Researcher: An arginine sits beside a run of hydrophobic side chains on the helical surface of our target, the flagellar protein FlgN from Arcobacteraceae. The binder facing it is a nanobody.

Target sequence: MVDDILNSMNEEIKSLKEAIIQDITDIKLGKNEELFKRNEAKHNIINEIMQKKVDLNNELAKLIQANFDVNIYREKVDLLEENLKELYELNKKLANIVLPIQQMYKGLVEEVTQKAGGQIFDIKA

Starting nanobody: EVQLVESGGGVVQPGGSLRLSCAASGFILERYLMYWYRQAAGIERELIASIFSPEFIFYVDSVKGRFTISRDNSENTMYLQMNSLRAEDTGLYYCATGIQRGGPGVKVWGQGTLVTVSS

Modeller: Every structure and binding outcome here comes from computation, not from experiment. Numbering is sequential along each chain rather than by an antibody scheme, and that target arginine is Arg74. Each trial is compared with the reference, the best design so far.

Researcher: The first trial is F56N. The binder's Phe56, in CDR2, lies against target Lys53, Leu56, Asn57, Leu60 and Val77. What happens?

Modeller: Computed binding goes down sharply, so the starting design remains the reference. The variant cannot be placed reliably, leaving its contacts unknown. A small amide probably cannot replace a ring on this largely nonpolar patch.

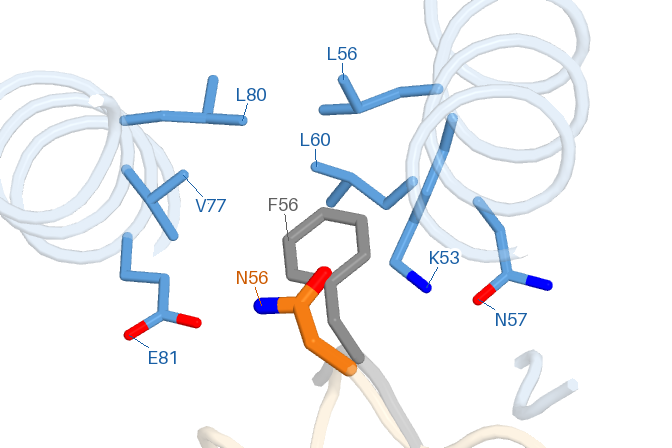
F56N laid onto the earlier design's pose near target Leu56, Leu60 and Val77, with the old side chain gray, the new one orange and target residues blue. Each close-up shows one of several predicted models, with close polar atoms joined by dashes; only those that persist from model to model count as bonds in the text.

Researcher: What about Y35A, in CDR1, where the tyrosine touches target Ile64?

Modeller: It is predicted to be beneficial and becomes the reference. Ala35 has no lasting target contact, but binder Glu55 now rests against target Lys53, and binder Ile57 gains a backbone hydrogen bond to target Asn57. Removing the bulky ring may let CDR2 settle closer.

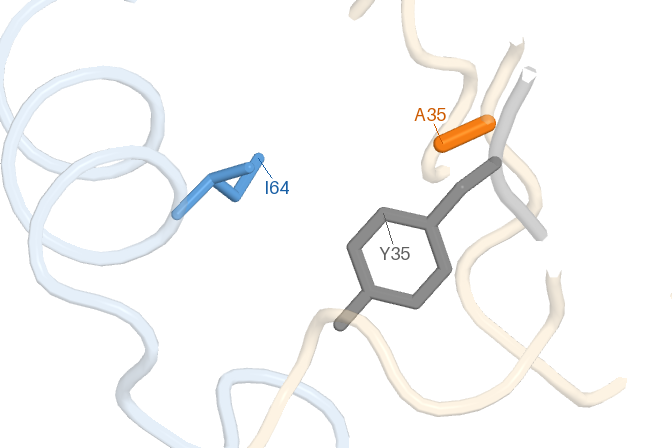
Y35A beside target Ile64.

Researcher: In CDR2, Phe52 contacts target Val70, Tyr73, Arg74 and Val77, with a backbone hydrogen bond to Arg74. How does F52M fare?

Modeller: It is far inferior by the score. Methionine keeps those contacts except Tyr73. Although some contacts appear elsewhere, binder Phe56 loses target Leu60, binder Phe58 loses target Gln65, and binder Arg71 approaches the like-charged target Arg74. A flexible chain may support the loop less well than a flat ring.

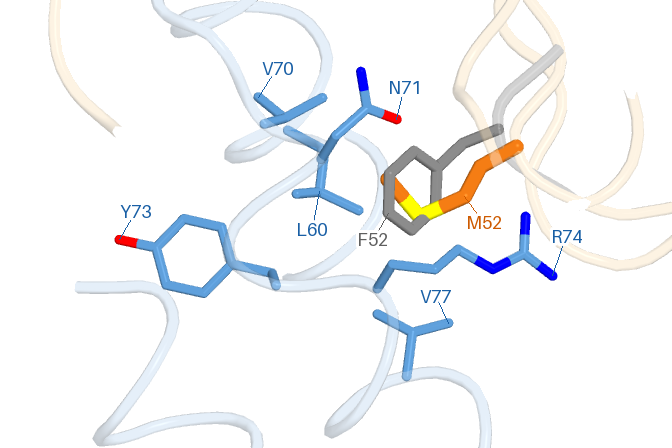
F52M among target Val70, Tyr73, Arg74 and Val77.

Researcher: G98M changes a CDR3 glycine that has no consistent contact with the target. What is the result?

Modeller: Computed binding goes up, and the substitution joins Y35A in the reference. Met98 lies against target Asp69 and makes a backbone hydrogen bond to target Asn71, so the gain plausibly comes from bringing an idle position into the interface.

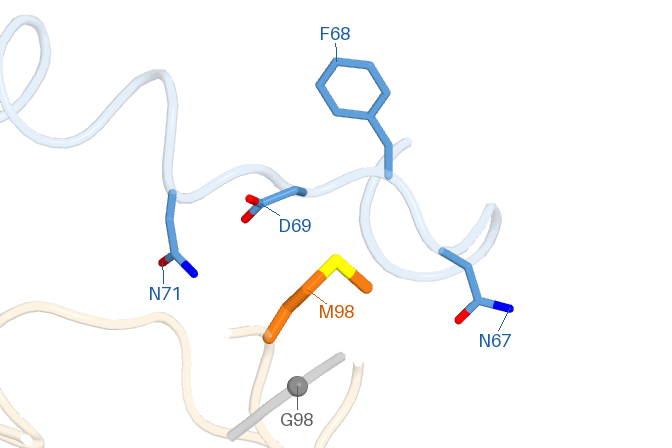
G98M near target Asp69 and Asn71.

Researcher: And F52Y? In this reference, Phe52 meets target Val70, Arg74 and Val77 and keeps its backbone bond to Arg74.

Modeller: The calculation strongly disfavors it. Tyrosine retains those contacts, reaches target Leu60 and hydrogen-bonds to the backbone of Val70 and Arg74. However, binder Phe56 and Phe58 again lose target Leu60 and Gln65, respectively. Accommodating the hydroxyl may displace the neighboring rings at a cost the new bonds cannot repay.

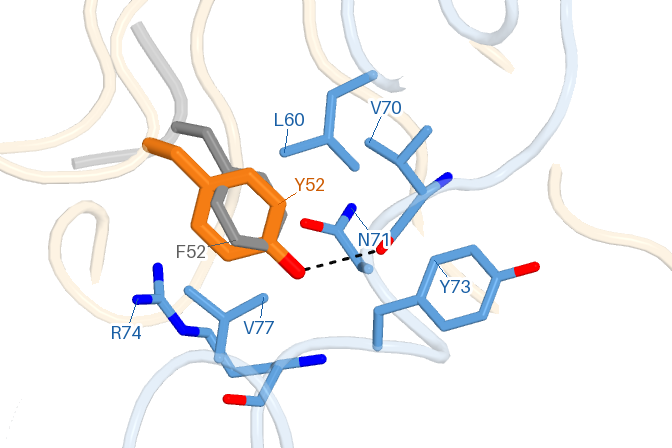
F52Y with target Leu60, Val70, Arg74 and Val77.

Researcher: L33A+G105S changes CDR1 and CDR3 together. Leu33 touches target Ile64 and Val70, with a backbone hydrogen bond to Asn71, while Gly105 only grazes target Asp69.

Modeller: The pair is superior by the score, and both substitutions enter the reference. Ala33 keeps only the backbone bond, and Ser105 sits against Asp69 and hydrogen-bonds to it. Binder Phe52 gains target Leu60 and Tyr73, binder Glu55 shifts its packing from target Lys53 to Glu81, and binder Phe58 loses target Gln65. Closer seating of Phe52 could explain the gain, but this trial cannot credit either substitution alone.

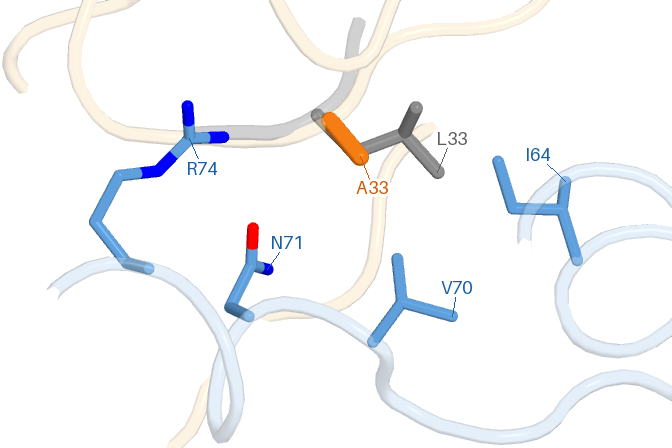
L33A near target Ile64, Val70 and Asn71.

Researcher: The binder's Ser53 hydrogen-bonds to target Glu81. What does S53H do?

Modeller: It gives a poorer predicted binder. Histidine still bonds to Glu81, but binder Glu55 and Phe56 both lose their packing against that residue. The larger side chain probably crowds its CDR2 neighbors.

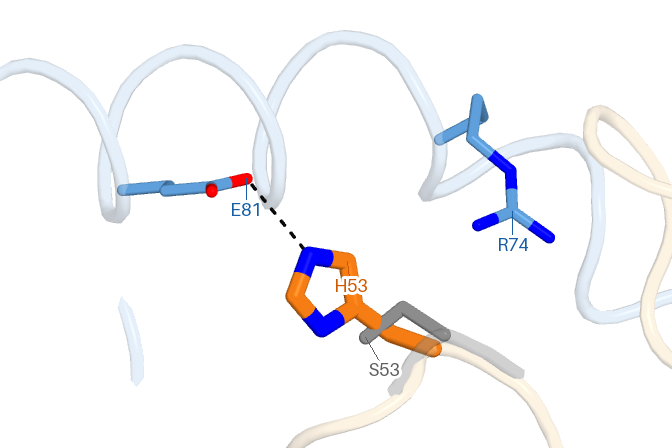
S53H with target Arg74 and Glu81.

Researcher: S105A removes the hydroxyl from the serine that touches and hydrogen-bonds to target Asp69. How does it compare?

Modeller: It is predicted to be neutral, and the reference keeps serine. Alanine still touches Asp69 without the hydrogen bond, which suggests that this bond contributes little.

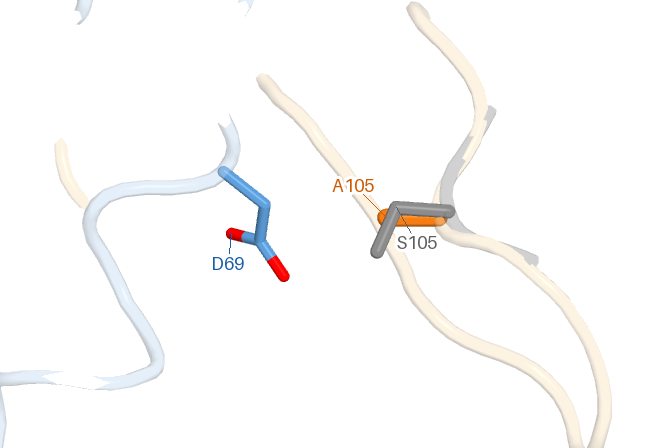
S105A beside target Asp69.

Researcher: Take R31Y, in CDR1. Arg31 forms a salt bridge with target Asp78 and a backbone hydrogen bond to target Arg74, and lies against that arginine despite their like charges.

Modeller: Computed binding is about the same, so Arg31 stays. Tyrosine preserves only the backbone bond. Losing an attraction and a repulsion together may roughly cancel out.

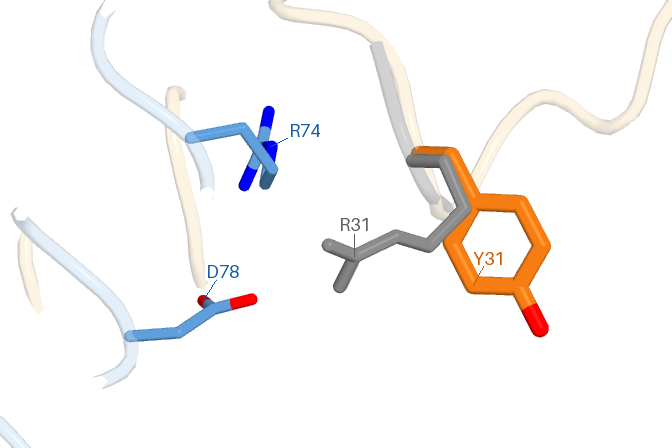
R31Y near target Arg74 and Asp78.

Researcher: What of E55G+F56N? Glu55 has a salt bridge and a backbone hydrogen bond to target Lys53 and touches Glu81. Phe56 spans target Lys53, Leu56, Asn57, Leu60, Val77 and Glu81.

Modeller: The pair is predicted to be strongly deleterious. Gly55 merely brushes Lys53, and Asn56 contacts only Leu60. Given the result for F56N alone, losing the ring could be explanation enough, and the glycine's share is unknown.

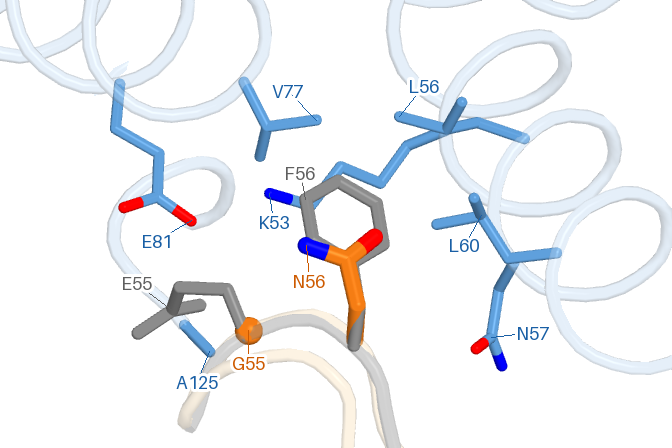
E55G+F56N with target Lys53, Leu60, Val77 and Glu81.

Researcher: Phe52 now contacts target Leu60, Val70, Tyr73, Arg74 and Val77. How does the calculation treat F52L?

Modeller: It is disfavored. Leucine holds Arg74, including the backbone bond, and Val77, but misses the rest. Binder Arg31 also loses its side-chain contacts, and binder Arg71 nears target Arg74. Hydrophobicity without the ring's breadth seems insufficient here.

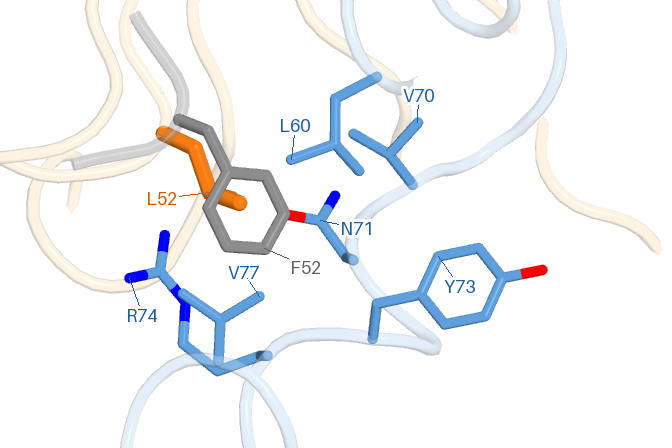
F52L among target Leu60, Val70, Tyr73, Arg74 and Val77.

Researcher: E55T replaces the glutamate that pairs with target Lys53 and leans on target Glu81. What follows?

Modeller: The variant is level by the score, and the reference is unchanged. Threonine loses the salt bridge but keeps the backbone bond to Lys53, touches both residues and hydrogen-bonds to Glu81, while binder Phe56 loses its Glu81 contact. The salt bridge appears replaceable, perhaps because the new contacts compensate.

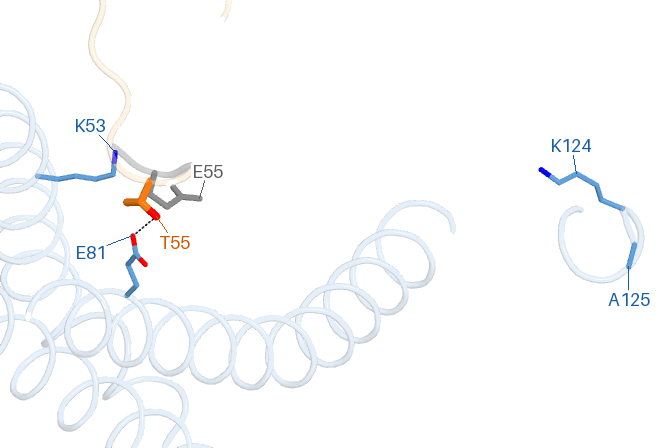
E55T with target Lys53 and Glu81.

Researcher: Consider F52K+E55Y, changing both the ring that reaches from target Leu60 to Val77 and the glutamate paired with target Lys53.

Modeller: That is a much poorer predicted binder. Lys52 forms a salt bridge with target Asp78 and touches Arg74 and Val77, but loses Leu60, Val70, Tyr73 and the backbone bond. Tyr55 keeps the backbone bond to Lys53 and the contact with target Glu81, without the salt bridge. The other results at position 52 point to the missing phenyl ring, though neither substitution is isolated.

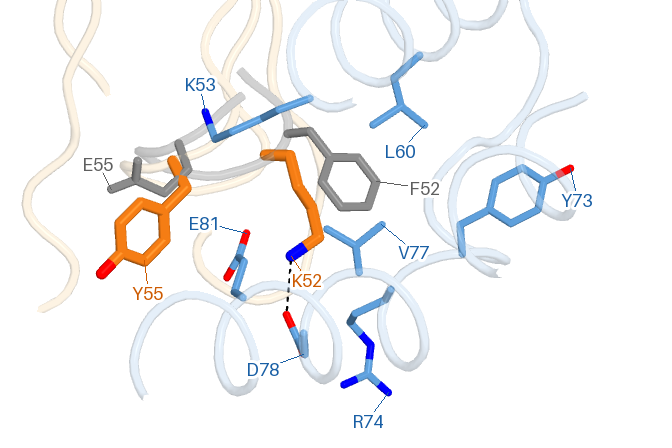
F52K+E55Y near target Lys53, Arg74, Val77, Asp78 and Glu81.

Researcher: Back in CDR3, Met98 touches target Asp69 and has a backbone bond to Asn71. What about M98Y?

Modeller: The calculation has no clear preference, so methionine stays. Tyrosine keeps both interactions, adds contact with target Asn67 and Phe68, and hydrogen-bonds to the Asn67 backbone, while binder Glu55 loses target Glu81. The contacts do not readily explain why the wider reach brings no gain.

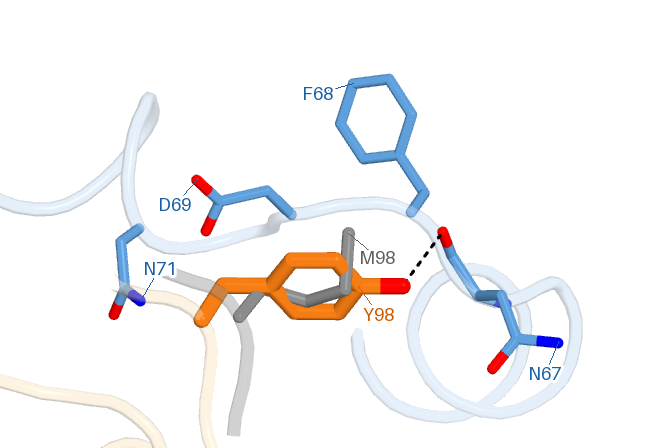
M98Y beside target Asn67, Phe68, Asp69 and Asn71.

Researcher: R31H+F56I alters the arginine facing target Arg74 and Asp78, along with the ring covering the patch around target Leu56 and Leu60. How does it do?

Modeller: Computed binding falls steeply. His31 keeps only the backbone bond to Arg74, and binder Arg71 moves near that target residue. Ile56 retains target Leu56, Leu60 and Val77 but loses Lys53, Asn57 and Glu81. Since position 31 tolerates tyrosine, isoleucine's smaller coverage is the likelier cause, though histidine may contribute.

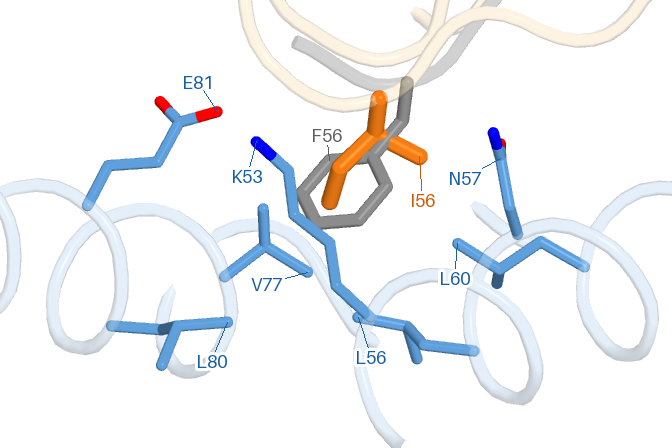
F56I among target Lys53, Leu56, Asn57, Leu60, Val77 and Glu81.

Researcher: And F56S alone, replacing the ring on that same patch?

Modeller: It is far inferior by the score. Serine hydrogen-bonds to target Lys53, Asn57 and Glu81 but gives up the hydrophobic contacts, and binder Arg31 loses its side-chain interactions. Polar bonds at the rim, where water competes, probably cannot make up for uncovering the nonpolar center.

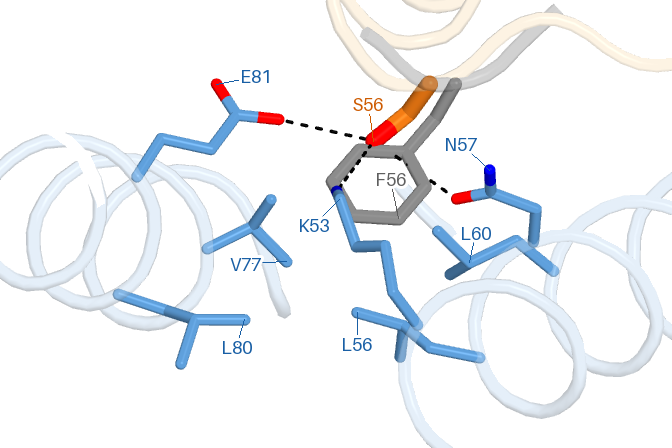
F56S with target Lys53, Asn57, Leu60 and Glu81.

Researcher: What about R31N+M98K? Arg31 meets target Arg74 and Asp78, and Met98 meets target Asp69 and Asn71.

Modeller: Together they are predicted to be neutral and are not carried forward. Asn31 keeps just the backbone bond to Arg74. Lys98 preserves the methionine's contacts and adds a hydrogen bond to the backbone of target Asn67. Both positions may be tolerant because their backbone bonds survive these side-chain changes.

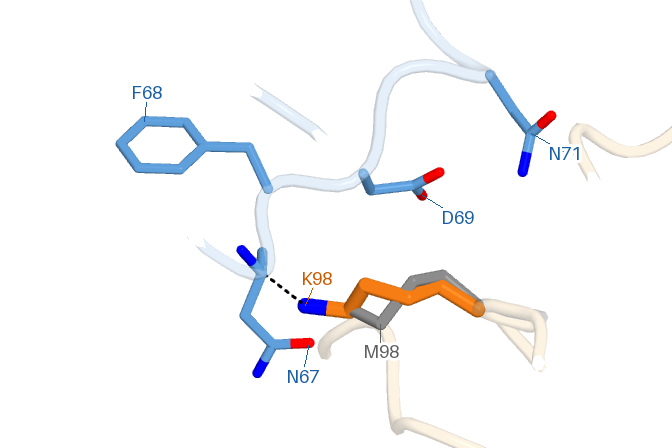
M98K near target Asn67, Asp69 and Asn71.

Researcher: Which design ranks highest overall?

Modeller: The one carrying L33A+Y35A+G98M+G105S. It is a far better predicted binder than the start, and its interface is modelled with confidence.

Its sequence: EVQLVESGGGVVQPGGSLRLSCAASGFILERYAMAWYRQAAGIERELIASIFSPEFIFYVDSVKGRFTISRDNSENTMYLQMNSLRAEDTGLYYCATMIQRGGPSVKVWGQGTLVTVSS

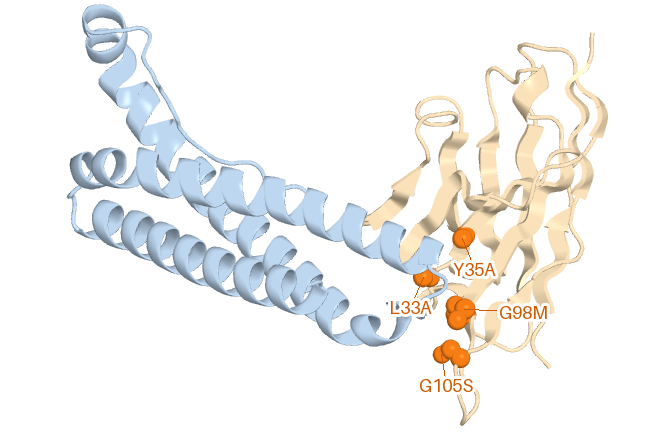
The whole final complex, with the target pale blue, the binder pale orange and side chains that differ from the start as orange spheres.

Researcher: So what does this target want from a binder?

Modeller: Above all, the predictions favor two phenylalanines in CDR2. Phe52 covers target Leu60, Val70, Tyr73, Arg74 and Val77, and Phe56 covers the adjoining patch around target Leu56. Every variant replacing either is disfavored, whether the newcomer is aliphatic, polar, charged or, at 52, even tyrosine.

Around those rings, the calculation favors small binder residues: alanine over tyrosine at 35, serine over histidine at 53, and alanine at 33 as judged alongside Ser105. In CDR3 it prefers a side chain at 98 that reaches target Asp69, with methionine and tyrosine comparable, and accepts serine or alanine at 105. Position 31 tolerates tyrosine and position 55 threonine, each keeping its backbone hydrogen bond. What the predictions advise against is crowding the two rings or trading their packing for extra hydrogen bonds or a salt bridge.